# Tuning a nanobody against a DUF6602 domain-containing protein

The target is a DUF6602 domain-containing protein from Alphaproteobacteria.

Target sequence: MPNDHVLRRLEGIWAQLKSAHLAGAGLSTSSKGREREAFVDLFLKSVYPPIYRFGSGDVTDAAGHKSGQLDVVIEFPFGPSLPSVGSDQVRLYLAESVAAVVEVKSDLANQWSEVRRTASQLAPITRRFGAAMIMGNPPSNHVPLIAVGFKGWSSIETLARHVDDTPGVEAALVVESGLFASSTGTGNWRAGGVAALWAMICFTHFQLNALQSASTDPLQYLR

Starting nanobody: QVQLVESGGGMVQPGGSLRLSCAASGFTFSSYGMSWVRRAPGKGPEWVSDINDSGSSAYYADSVKGRFTISRDNAKNTLYLQMNSLKPEDTALYYCVKEDFQGFQVSDSWGQGTQVTVSS

The two are predicted to dock like this:
């Protein structure tokens, strides 16, 4: 039986997210930044402790590849990253310290080409973990991309097909529709209604946990 | 308890038009996005169109863009598909689909379908 206390809290968060998007509808400027801020402030920061940083910037790897500017980086809290001058939130991220990248769109279906572009920017980035892992499975060598839209498709099968057809995209959330799908390679999750937000929370939690089990060596960036 | 009943199918010549309807009951229709899916003979299901809960956003498969229009009337609990410039390739059984959720268990509720046949 689902926990009613959890469901009621998720219903409140879902309503806030939908209201924040509607309140911003029709504004001509900064609507991309508004959606990102709403998702970060009303969702990510509200459910994860303050030790987590949800910043923006570029991801690089030990081979010297660089992604370009990313909307939201879910940083592993116990790995290093380098700040931009004048901002703690705009950073150069080391790939092994990135649990996932989140692209936040107003309309995921109409803006899916932008998601594909970000996936292409992340494709050359490789997370390189040490061989010292004794227990468990290592995280993927690729940086996962989670696509989030306030609006988008109303069919879970259509959402899931776009995720699977877009290499590098591991999951997607449509807030208005209440749909979450993960790729076949990341467990083939399907969730609807308020459970879509819970799936997003749990999926992100598992990406962070995978990094906690991994061995990393930042000296590789100097070799 | 969810019931979806499609109607409006039939036989039509190429270039013709049909309007499909889906009467919905057993749930709060205005709270859910809806889809049309079709199944041609010998093929698996093919997604055709989506519409959000209010009807303000709609999406189409490339094969039907510009020819088909999805709409809904939330006061009448009815989903529509206007199909224009029909081609023989549009011959299929057309289903109205609603997503059902129970936690992490997601399933589709499908109607029985309505047959559309496009031939000379």

Every structure and binding outcome here is predicted by computation, and none is measured.

## The CDR2 and CDR3 loops

Trial 1 gives the nanobody phenylalanine in place of Ser56 and glutamine in place of Phe101. Predicted binding is greatly reduced. In the starting design, Ser56 only grazes target Lys151, while Phe101 rests against target Leu179 and Gly192. The variant cannot be placed reliably on the target, so its contacts are unknown. Trading a nonpolar ring for a polar amide beside a leucine is a plausible cost, but either change could be responsible.

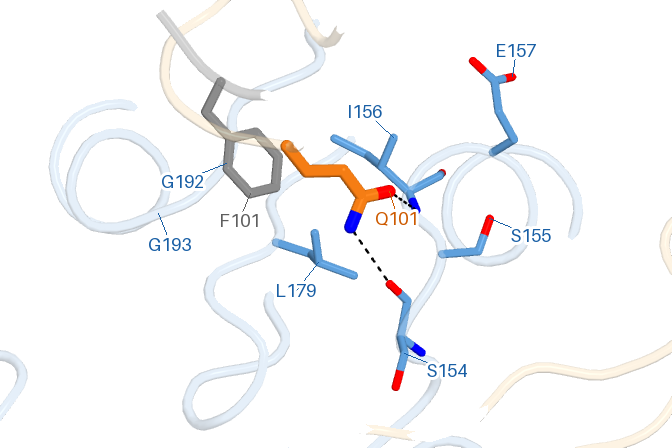
Glutamine in place of Phe101, with the old side chain in gray, the new one in orange and target residues, including Ile156, Leu179 and Gly192, in blue. Throughout, dashed lines are the polar contacts of just the one model drawn; some don't hold up in repeat predictions, and the text doesn't count them.

Trial 2 puts alanine in place of Ser57 and tyrosine in place of Glu99, and ranks far worse than the start. Ser57 has little contact with target Lys151, whereas Glu99 lies against target Ser155 and Ile156 and hydrogen-bonds to the Ile156 backbone. No dependable complex emerges. A bulky tyrosine may be unable to reproduce that bond, although its effect is not separated from the alanine's.

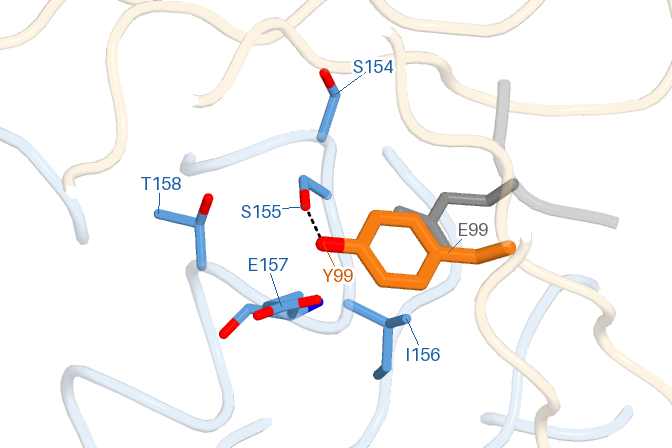
Tyrosine in place of Glu99, with target Ser155, Ile156 and Glu157.

In trial 3, isoleucine in place of Asp50 is expected to reduce affinity sharply. Asp50 sits against target Ser154 and hydrogen-bonds to the backbone of Ser154 and Ser155. A carboxylate is a good partner for backbone NH groups, and isoleucine's side chain cannot hydrogen-bond at all. This may be why the variant finds no convincing binding position.

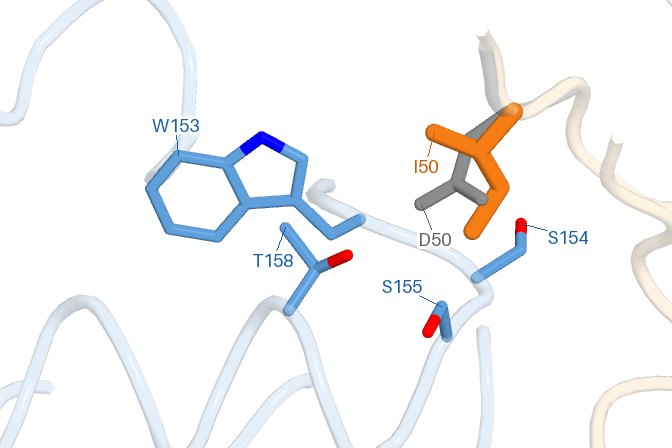
Isoleucine in place of Asp50, overlaid on the earlier design's pose beside target Trp153, Ser154 and Ser155.

Trial 4, with arginine in place of Gln102, is far inferior by the score. This CDR3 glutamine makes no consistent contact with the target, and the variant's placement is uncertain. Arginine adds length and positive charge, but the contacts do not explain the result.

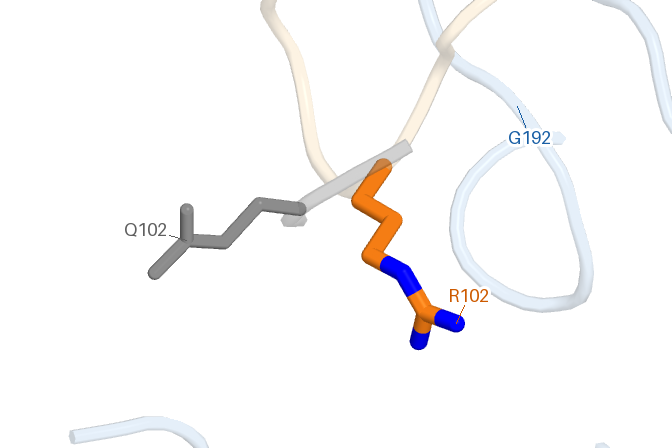
Arginine in place of Gln102, with target Gly192.

Trial 5 combines glutamine in place of Asp50 with histidine in place of Phe101. It ranks far worse, leaving the starting design as the current lead. Again there is no trustworthy pose to inspect. Glutamine is neutral and longer than aspartate, so it may fit the backbone of target Ser154 and Ser155 poorly, while histidine offers target Leu179 a more polar ring. Either or both could matter.

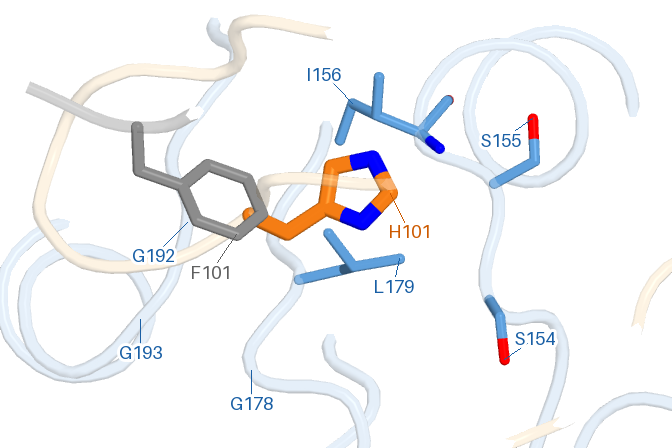
Histidine in place of Phe101, overlaid on the earlier design's pose with target Ile156, Leu179 and Gly192.

## CDR1 and target Ser154 and Ser155

Trial 6 introduces proline in place of Gly33. Predicted binding is greatly improved, and this design becomes the current lead. Where glycine hardly reaches target Ser154, the proline ring settles against it. CDR3 contacts shift too: Glu99 gains hydrogen bonds to target Ser155 and the Glu157 backbone, and Phe101 meets target Ile156, though Val106 loses target Ala191. Proline adds nonpolar surface and restricts the backbone, so it may both fill a gap and steady the neighboring loops.

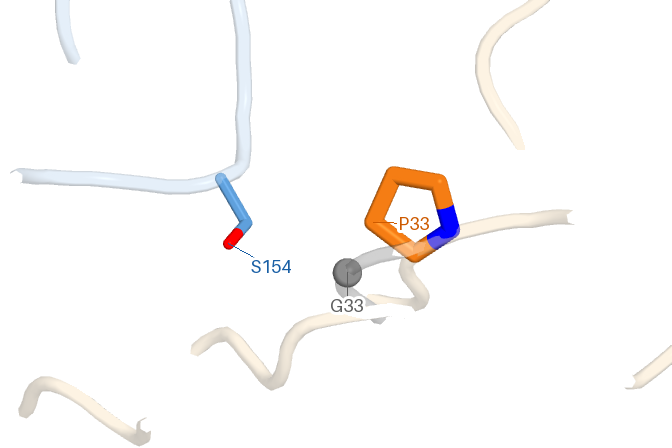
Proline in place of Gly33, with target Ser154.

Trial 7 adds valine in place of Ser35 and threonine in place of Ser107. The pair ranks better, and both join Pro33 in the current lead. Val35 presses against target Ser155, which the serine only brushed. New hydrogen bonds link the nanobody's Asn52 backbone to target Ser154, and its Tyr59 to the backbone of target Gly152. Nanobody position 107 has no lasting target contact before or after, so valine's closer fit is the likelier cause, though the trial does not isolate it.

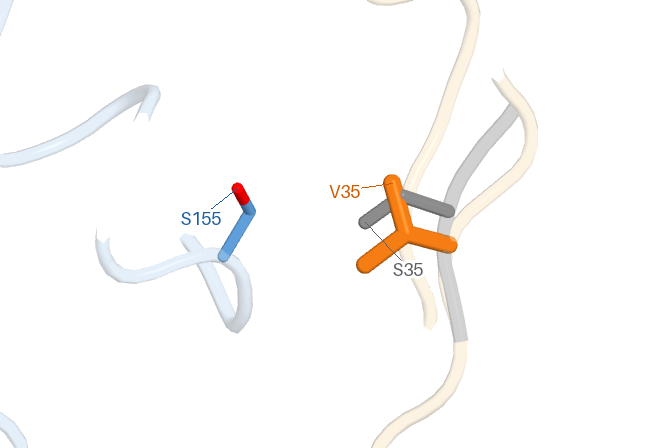
Valine in place of Ser35, with target Ser155.

## Around the target loop from Lys151 to Ser155

With asparagine in place of Tyr59 and tyrosine in place of Phe104, trial 8 ranks worse than the current lead. Tyr59 hydrogen-bonds to target Asp107 and the Gly152 backbone, and lies against those residues, Ala109 and Trp153. The shorter asparagine keeps the backbone bond and still touches Ala109 and Trp153, but loses Asp107. Tyr104 preserves the phenylalanine's contacts with target Arg190, Ala191 and Ala199, and nanobody Val106 picks up target Glu157. The losses point toward position 59, although a cost from the new hydroxyl at 104 remains possible.

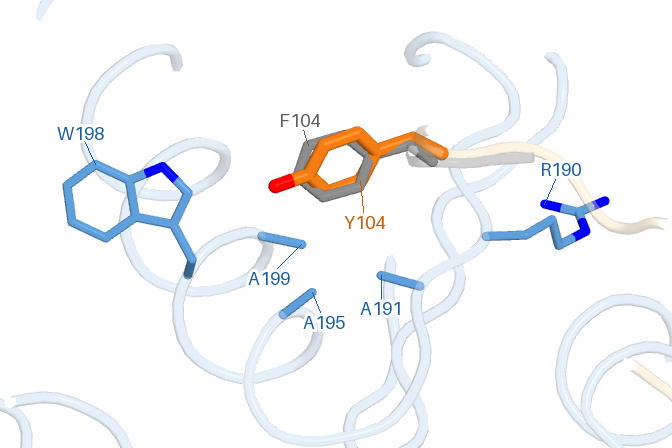
Tyrosine in place of Phe104, with target Arg190, Ala191, Trp198 and Ala199.

Trial 9 places serine in place of Val35 and serine in place of Asn52, and predicted binding is reduced. Position 35 loses its close fit to target Ser155, and position 52 no longer bonds through its backbone to target Ser154. Nanobody Ser56 gains a hydrogen bond to target Glu176, and nanobody Asp108 is no longer close to the like-charged target Glu157. Apparently these benefits do not make up for a looser hold on the loop.

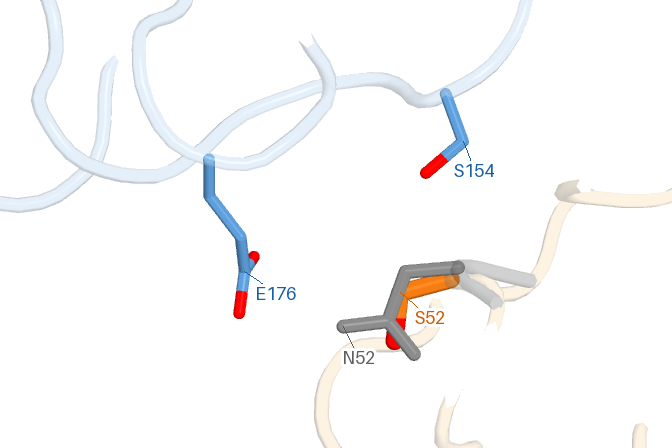
Serine in place of Asn52, with target Ser154 and Glu176.

Trial 10 pairs tyrosine in place of Ser31 with serine in place of Val35. The result is inferior by the score. Neither residue at position 31 engages the target consistently, while Ser35 again only skims target Ser155. Both returns to serine thus support a role for valine's extra nonpolar bulk, with the caveat that each comes with another change.

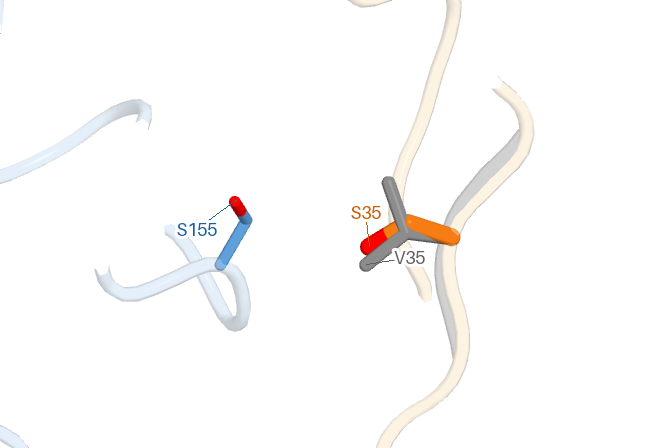
Serine in place of Val35, with target Ser155.

Leucine in place of Tyr59, in trial 11, is expected to reduce affinity greatly. Leucine still touches target Ala109 and Trp153, but the hydrogen bonds to target Asp107 and Gly152 disappear, as does the bond from the nanobody's Asn52 backbone to target Ser154. This single change suggests that nonpolar contact alone is not enough here. Tyrosine supplies both a broad ring and a polar tip.

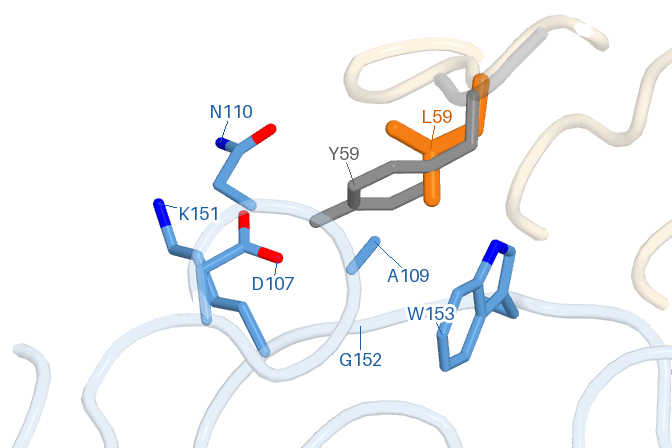
Leucine in place of Tyr59, with target Asp107, Ala109, Gly152 and Trp153.

## CDR3 against the target's helices and strands

Trial 12 tests aspartate in place of Glu99, which ranks far worse. In the current lead, Glu99 hydrogen-bonds to target Ser155 and the backbone of Ile156, at the start of a helix. The variant yields no reliable complex. Aspartate has the same charge but is one methylene shorter, so reach probably matters: a hydrogen bond tolerates little extra distance.

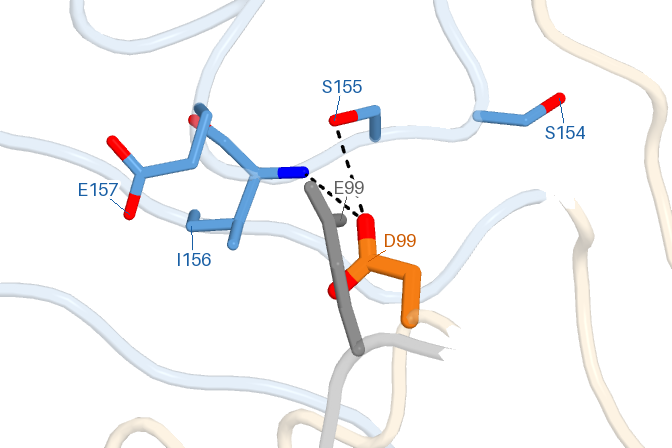
Aspartate in place of Glu99, with target Ser155, Ile156 and Glu157.

Trial 13 makes histidine in place of Phe101 its only change, and predicted binding is much reduced. In the current lead, Phe101 spans target Ile156, Leu179, Arg190, Ala191 and Gly192. Histidine retains Ile156 and Leu179 but loses Arg190 and Ala191. Its backbone and that of nanobody Gly103 now bond to the backbone of target Gly192, and Phe104 gains target Ala195 and Trp198. However, Val35 loses its fit against target Ser155, Tyr59 its bond to target Gly152, and Glu99 its packing with target Ile156. The larger, less polar phenylalanine seems to seat the whole interface better.

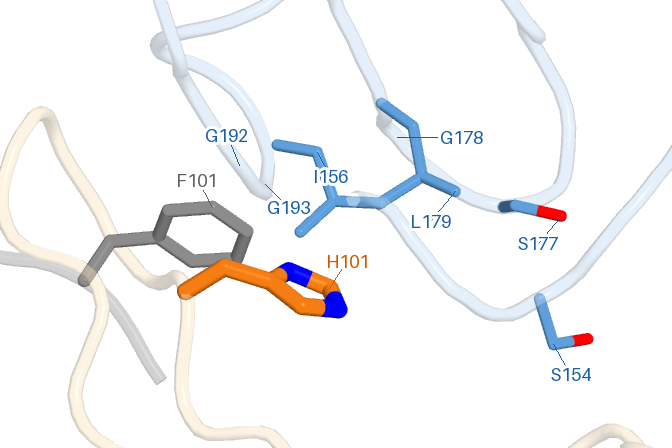
Histidine in place of Phe101, with target Ile156, Leu179 and Gly192.

In trial 14, leucine in place of Phe104 leaves predicted binding essentially unchanged, and the current lead is kept. Leucine leans on target Trp189 instead of Ala191 and Ala199, and the backbone-to-backbone hydrogen bond with target Arg190 survives. That bond needs no particular side chain, which may explain the tolerance. Nanobody Tyr59 also loses its bond to target Gly152, suggesting that this bond alone is not decisive.

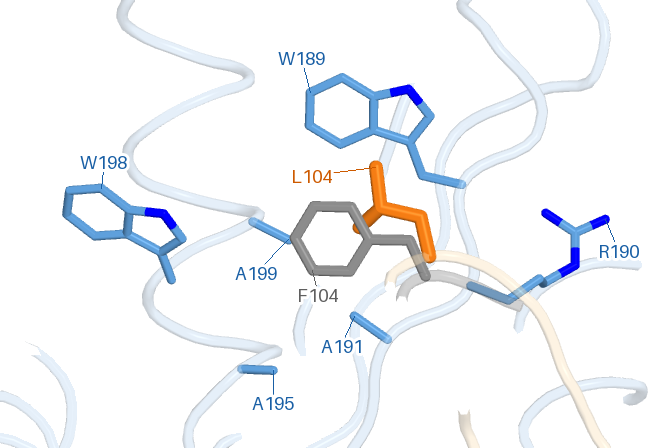
Leucine in place of Phe104, with target Trp189, Arg190, Ala191 and Ala199.

Trial 15 brings histidine in place of Tyr59 and leucine in place of Gly103. By the score, the design is far inferior. His59 reproduces tyrosine's contacts, including the bond to target Asp107. Gly103 only brushes target Arg190, whereas Leu103 lodges against target Ala191 and Ala195. Meanwhile Phe101 loses target Arg190 and Phe104 loses target Ala191. Leucine may crowd its neighbors or disfavor a turn that glycine allows, but a cost from histidine cannot be excluded.

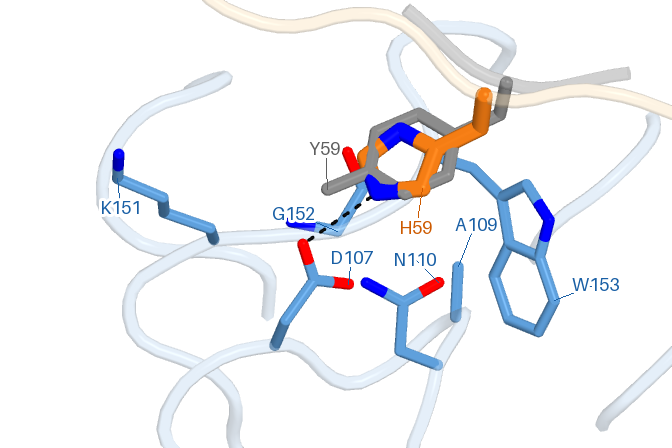
Histidine in place of Tyr59, with target Asp107, Ala109, Gly152 and Trp153.

## The whole interface

The best design overall comes from trial 7 and carries Pro33, Val35 and Thr107. It ranks far better than the start, and its interface is predicted with confidence.

Final nanobody: QVQLVESGGGMVQPGGSLRLSCAASGFTFSSYPMVWVRRAPGKGPEWVSDINDSGSSAYYADSVKGRFTISRDNAKNTLYLQMNSLKPEDTALYYCVKEDFQGFQVTDSWGQGTQVTVSS

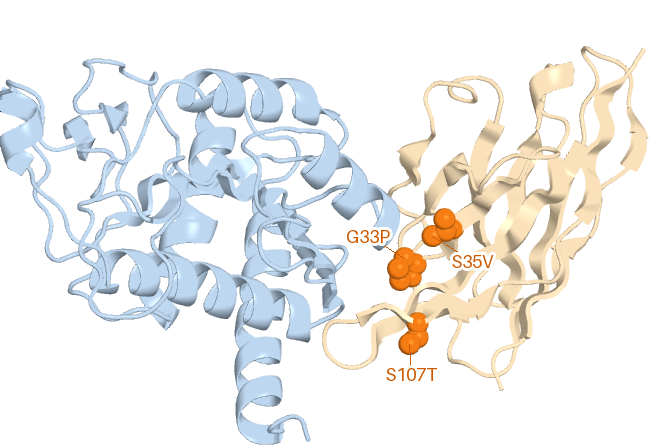
The final complex, with the target in pale blue, the nanobody in pale orange and the side chains that differ from the start as orange spheres.

The predictions favor a nanobody that holds the target stretch from Gly152 to Ile156 closely. Acidic side chains of suitable length, Asp50 and Glu99, bond to its backbone, while compact nonpolar residues, Pro33 and probably Val35, fit against its serines. Tyr59 provides a ring and a hydrogen bond to target Asp107. Framework Trp47, never varied, covers target Trp153 and Thr158.

In CDR3, the predictions favor a large nonpolar ring at position 101, against target Ile156 and Leu179, and accept either phenylalanine or leucine at 104. They argue against shortening Glu99, putting aliphatic side chains at 50 or 59, making 101 more polar, placing arginine at 102 and, less certainly, adding bulk at 103.